# Shaping a minibinder against a BON domain-containing protein

A phenylalanine offers its aromatic ring from one of the target's helices, amid a site of aliphatic, polar and basic side chains. The target is a BON domain-containing protein from Pirellulaceae, and the design is a 72-residue minibinder.

Target sequence: MTDGKNQNGSQETLHAKVERIVHKFGFDNVCVSSIKAGHVEMTGTVSNINDRALIVAIARTTPGVQQFSIEIKIEND

Starting binder: SFNIFAVLRRRARRRIKMAKSKKEQEKLEKAMEEFLENVDKVIKEKGGGLDPRSVVIILLFNLEEYLDEVLQ

Backbone model:
Amino acid sequence: MTDGKNQNGSQETLHAKVERIVHKFGFDNVCVSSIKAGHVEMTGTVSNINDRALIVAIARTTPGVQQFSIEIKIEND
Amino acid sequence: SFNIFAVLRRRARRRIKMAKSKKEQEKLEKAMEEFLENVDKVIKEKGGGLDPRSVVIILLFNLEEYLDEVLQ
Repeated sequence: MTDGKNQNGSQETLHAKVERIVHKFGFDNVCVSSIKAGHVEMTGTVSNINDRALIVAIARTTPGVQQFSIEIKIEND
Repeated sequence: SFNIFAVLRRRARRRIKMAKSKKEQEKLEKAMEEFLENVDKVIKEKGGGLDPRSVVIILLFNLEEYLDEVLQ
């Protein structure tokens, strides 16, 4: 069994992968945690409803995500 | 007219064409079809609310992540 992590890539938990992608696209106030295998929860805030829809698109298209829960508030300044 | 499925399919087919073996091609083809099924779900669920420029960038990134993952 090879861990291979430091030499050829990282082994990343599902919730960490989703959070990394969410933050990559600028949604820094969103946190992602694991509820159970294949099921993540996304909490926090975004600025508008379109941003929340983009986060749904991320969750829906990230490999390994089977179900997700969204508790993201719209906070408009 | 912009067609997000055509964009994603074209990108994936470039990766499939570059595959080193028939086994890799079959893995990538299956992965492409599974990814596109999930995109279809997104469009049916959120299609009227998605900014096309942002969503295509996100989906291309996730497509590449998925195709890389199936070859590991």

All structures and outcomes here come from computational predictions of the interface, not from measurements. Each step changes the parent, meaning the best design so far. Residues belong to the binder unless marked as the target's.

## The helix faces and the connecting loop

F35, in helix 2, rests against target T61. What is the expected outcome of F35T? Probably much weaker binding. The model finds no reliable placement for the binder, suggesting that small, polar threonine cannot replace the ring's packing, whether against the target or within the binder.

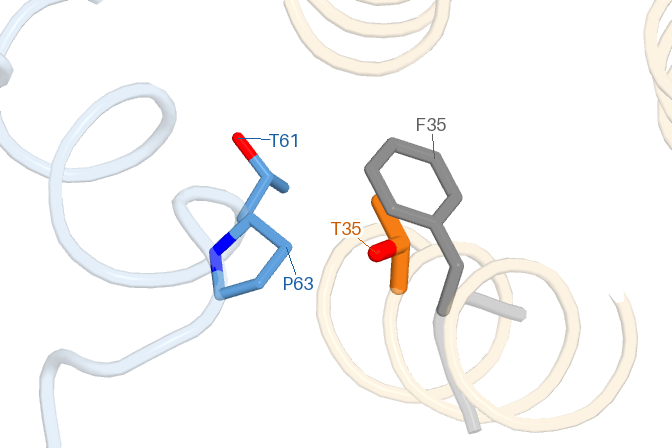
F35T beside target T61 and P63, with the old side chain gray, the new one orange and target residues blue. Dashes in these pictures mark polar contacts in a single prediction; the text goes by what most predictions agree on, which may be fewer bonds.

Loop residue G49 grazes target N50 and A53, while in helix 3, S54 meets target L54 and I57 meets target F25. Is binding preserved with G49K, S54E and I57S together? It is predicted to improve, and this variant becomes the parent. E54 hydrogen-bonds to target N50, K49 has no steady partner, and S57 only brushes target F25. V42 loses contact with target A57, and K46 with target V56. The new hydrogen bond may help, but no single change can be credited.

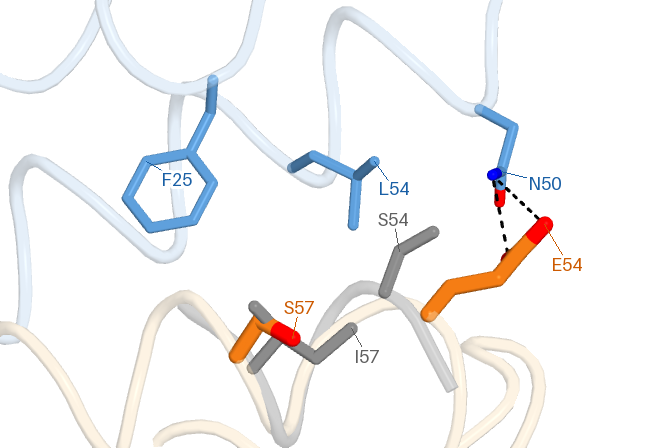
S54E and I57S with target F25, N50 and L54.

N38, in helix 2, hydrogen-bonds to the backbone of target R60. Should N38H be considered a downgrade? Yes, a predicted downgrade. Histidine only skims that arginine, although E45 gains packing against it. The rigid ring may fit poorly where the amide made its bond.

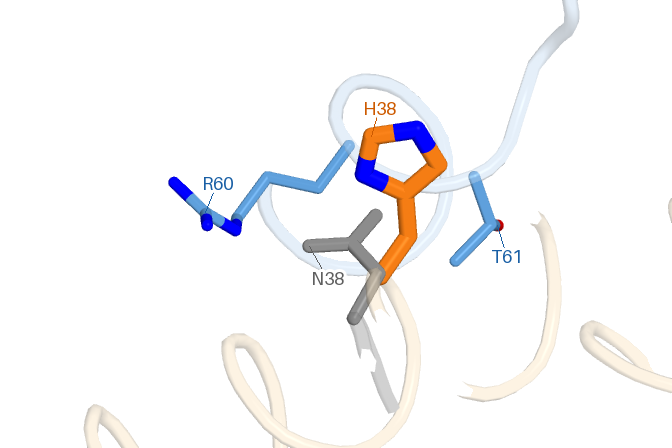
N38H near target R60 and T61.

In helix 3, V55 lightly touches target L54 and A57, and L59 lies against target T61; terminal Q72 has no stable contact. Is it true that V55E, L59H and Q72R together bind less well than the parent? True: predicted binding is far poorer. No dependable complex emerges. Polar groups on a largely nonpolar face are a plausible cause, though the changes are not separated.

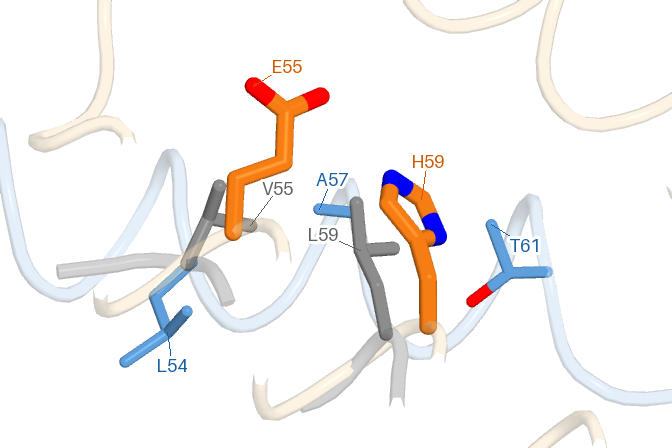
L59H and V55E with target L54, A57 and T61.

## Helix 3 and its flanks

F61, in helix 3, nestles among target I21, K24 and F25. How would F61L alter engagement? It sharply weakens modelled engagement, leaving the binder's position uncertain. Leucine is still hydrophobic, but probably lacks the broad, flat surface that spans these side chains.

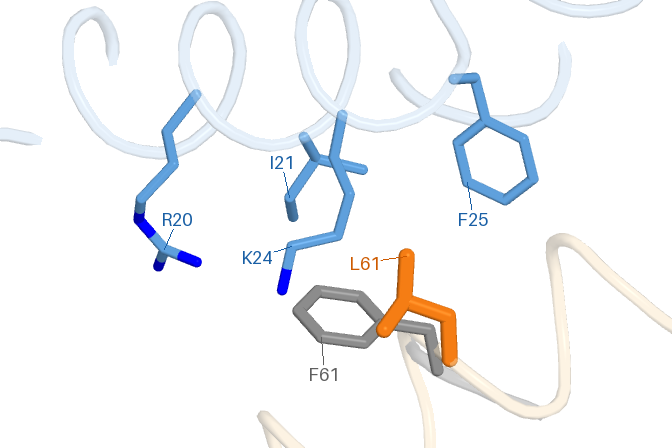
F61L among target R20, I21, K24 and F25.

Next door, N62 hydrogen-bonds to the backbone of target I58 and T61 and to the side chains of target T61 and T62, while also packing against target T61. What is expected of N62H? Probably greatly diminished binding. The complex cannot be modelled with confidence, perhaps because histidine cannot reproduce the amide's spacing of donor and acceptor.

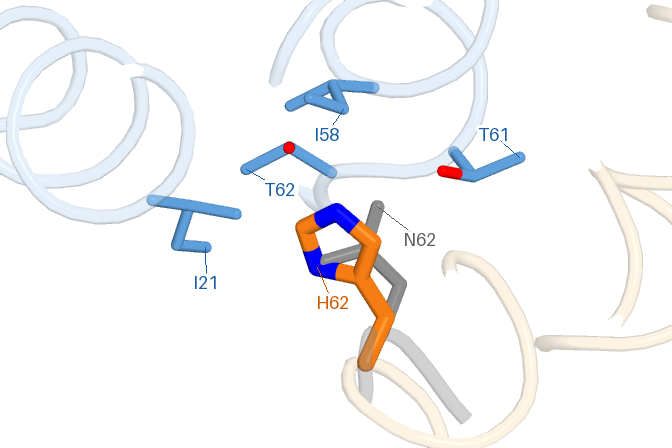
N62H with target I21, I58, T61 and T62.

E45, in helix 2, forms a salt bridge with target R60. Is binding preserved with E45R? No, predicted binding is reduced. R45 finds no lasting partner, although V42 regains target A57. The likely cost is replacing an attractive charge pair with two positive charges.

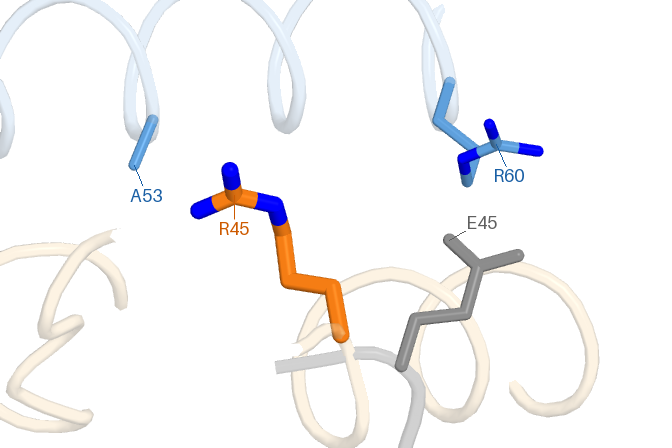
E45R near target A53 and R60.

L50, in the loop, leans on target L54. Is L50E a downgrade from the parent? Yes, a large predicted one. E50 lies against target A53 instead, as does K46; V42 reaches target A57, and E65 loses its salt bridge to target R20. A carboxylate probably pays heavily for shedding water beside this nonpolar patch.

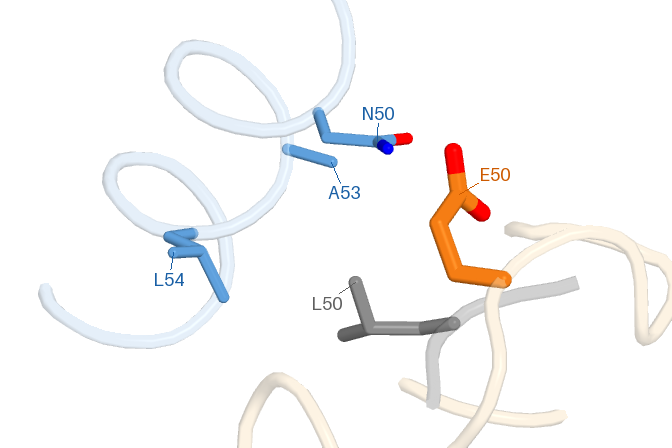
L50E with target N50, A53 and L54.

The binder's I58, in helix 3, fits against target F25, L54 and I58. Is it true that I58Y binds less well? True, and by a wide margin in the prediction. No convincing bound arrangement remains. Tyrosine is probably too bulky for this hydrophobic space, and its hydroxyl may lack a partner.

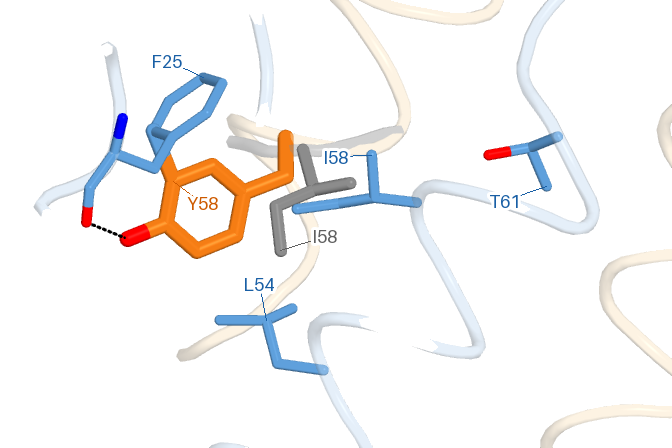
Binder I58Y among target F25, L54, I58 and T61.

V42, in helix 2, touches target R60, F61 contacts target I21, K24 and F25, and E65, in helix 3, pairs with target R20. How would V42I, F61W and E65A together affect engagement? They greatly weaken computed engagement. The binder has no trustworthy placement. Crowding by tryptophan is one possibility, but any of these changes could contribute.

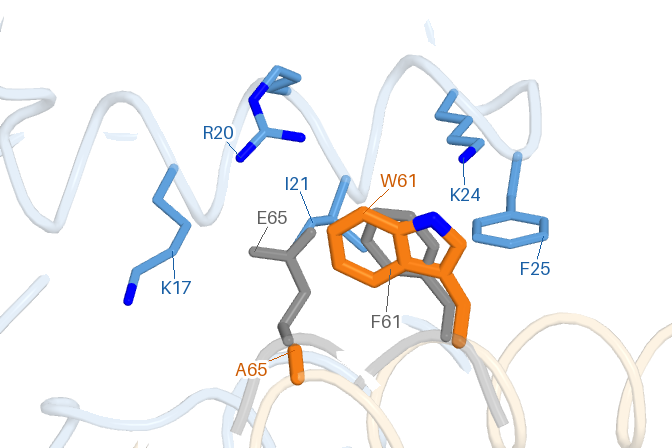
F61W and E65A with target K17, R20, I21, K24 and F25.

## Helix 2 and the start of helix 3

K46, in helix 2, has no steady target contact in the parent. What is the expected outcome of K46Q? Probably much stronger binding, and the change is carried forward. Q46 settles against target A53 and V56, V42 gains target V56 and A57, and K49 reaches target I49. This comes despite losing N38's hydrogen bond to target R60 and E65's salt bridge to target R20. Neutral glutamine may sit on this nonpolar surface more comfortably than charged lysine.

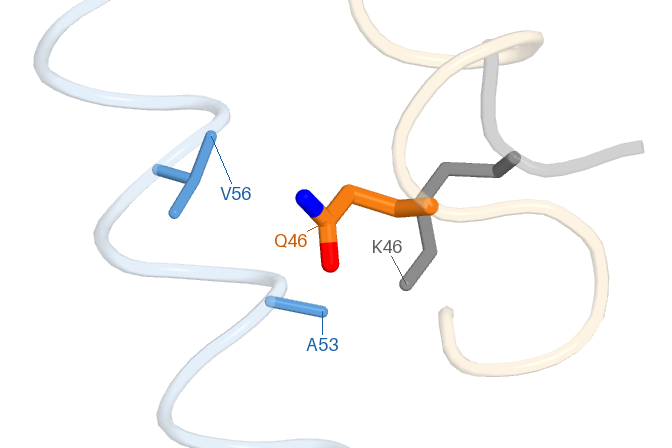
K46Q beside target A53 and V56.

E54 now rests on target L54, close to the like charge of target D51. Is binding preserved with E54M? It is predicted to be preserved and improved, so M54 joins the parent. Methionine contacts target F25 and L54; farther along, E65 gains target P63 and Y66 gains target T62. Removing repulsion and extending hydrophobic contact probably both help.

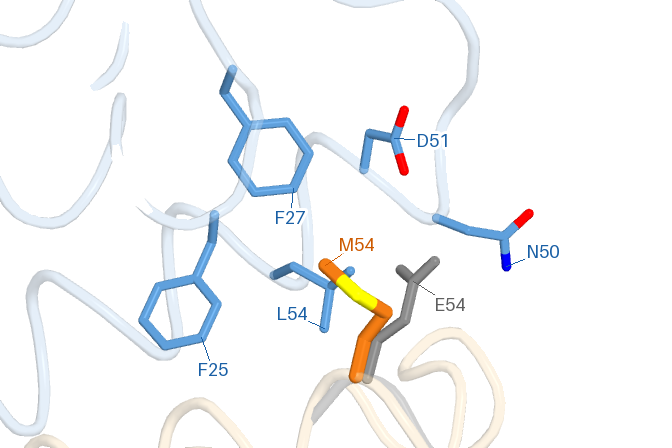
E54M with target F25, F27, N50, D51 and L54.

N38 now lies against target R60 without its earlier hydrogen bond. Should N38K count as a downgrade? No, it is predicted to be a lateral move, and the parent stays. K38 grazes target R60 and T61, while Y66 loses target T62. With the bond already gone, a flexible lysine may have little to disturb.

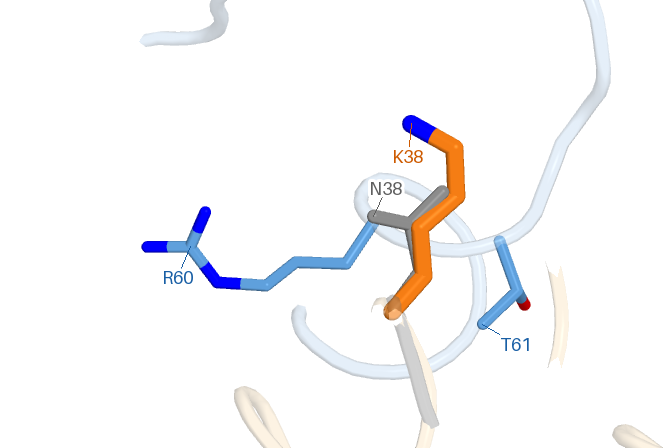
N38K near target R60 and T61.

## The loop and its neighbours

Q46 contacts target A53 and V56, and S57 brushes target F25. K49 rests on target I49 and makes a backbone hydrogen bond with target N50. Is it true that the reversions Q46K, K49G and S57I reduce binding? True, the variant is predicted to bind less well. K46 keeps glutamine's partners and I57 presses on target F25, but G49 only skims target N50 and A53, and V42 loses target V56. The restored charge or a looser loop may be responsible; this step cannot tell them apart.

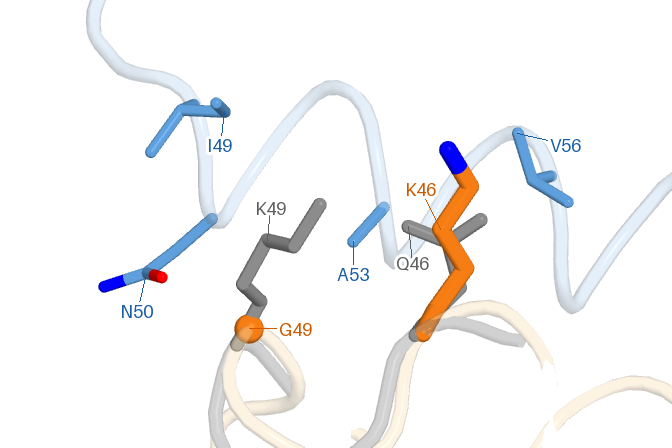
Q46K and K49G with target I49, N50, A53 and V56.

L50 covers target A53 and L54, alongside Q46 on target A53 and V56, while S57 just reaches target F25. How would Q46A, L50A and S57E together alter engagement? They weaken predicted engagement. A46 hardly meets target A53, A50 keeps only target L54, and E57 remains marginal at target F25. V42, K49 and V55 lose packing against target V56, I49 and L54, respectively. Shorter side chains plausibly loosen this edge, though no change is isolated.

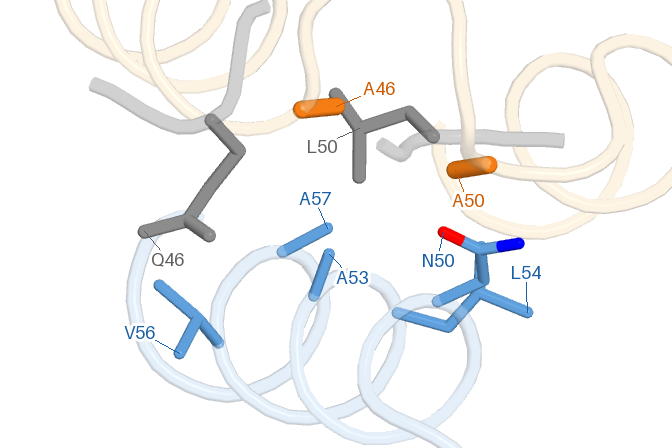
L50A and Q46A with target N50, A53, L54, V56 and A57.

K49 has its packing against target I49 and its backbone bond with target N50. What is expected of K49H? Probably unchanged binding, so the parent is kept. Histidine makes both contacts, suggesting that neither requires lysine.

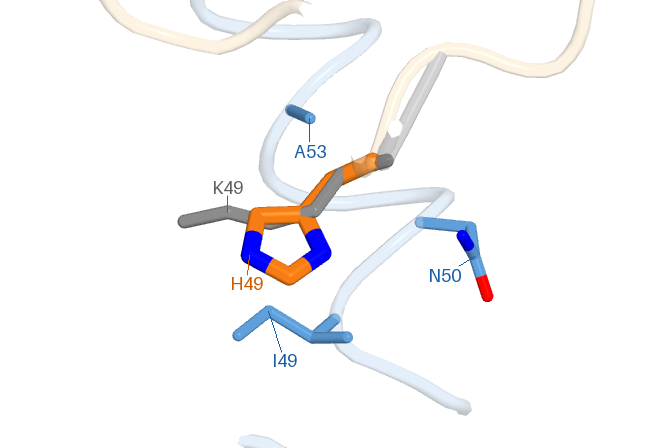
K49H beside target I49, N50 and A53.

Starting from those same lysine contacts, is binding preserved with K49S? Yes, predicted binding is essentially preserved, and the parent again stays. Serine keeps the backbone bond but loses target I49, while E65 regains its salt bridge to target R20. The backbone probably matters more here than the side chain.

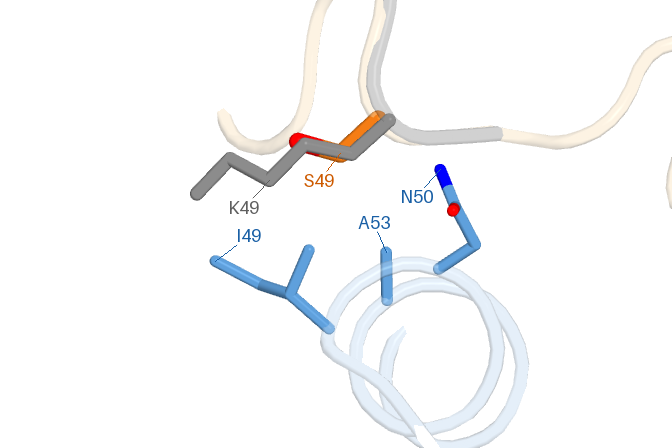
K49S beside target I49, N50 and A53.

## The whole interface

The best design carries K46Q, G49K, S54M and I57S. It has a confidently modelled interface and is predicted to bind far better than the start.

Final binder: SFNIFAVLRRRARRRIKMAKSKKEQEKLEKAMEEFLENVDKVIKEQGGKLDPRMVVSILLFNLEEYLDEVLQ

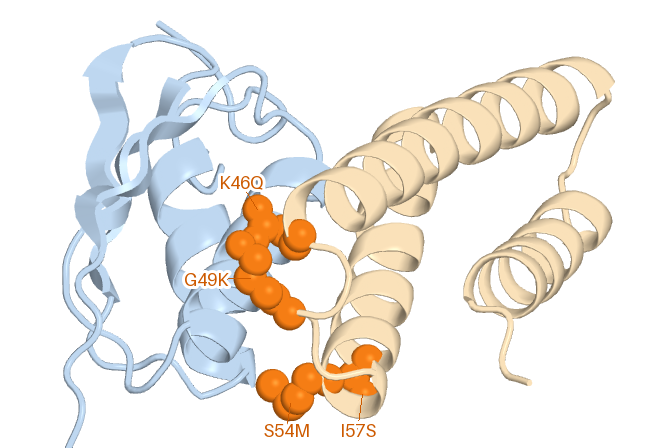
The final complex, with the target pale blue, the binder pale orange and side chains that differ from the start as orange spheres.

The predictions favor a well-fitted hydrophobic face: L50, M54, I58 and F61 across target L54, F25 and I21, with F35 and probably L59 against target T61. They also favor specific polar partners, namely the amide of N62 at target T61 and T62 and an acid at position 45 facing target R60. Y66 on target P63 and E69 paired with target K17 extend the interface, though neither is varied.

At the edge, they favor neutral glutamine at position 46 against target A53 and V56. Position 49 accepts lysine, histidine or serine, each keeping the backbone bond with target N50. They argue against acids near target L54 and D51, arginine at 45, histidine at 38 or 62, a bulky ring at 58, and smaller replacements for the phenylalanines at 35 and 61.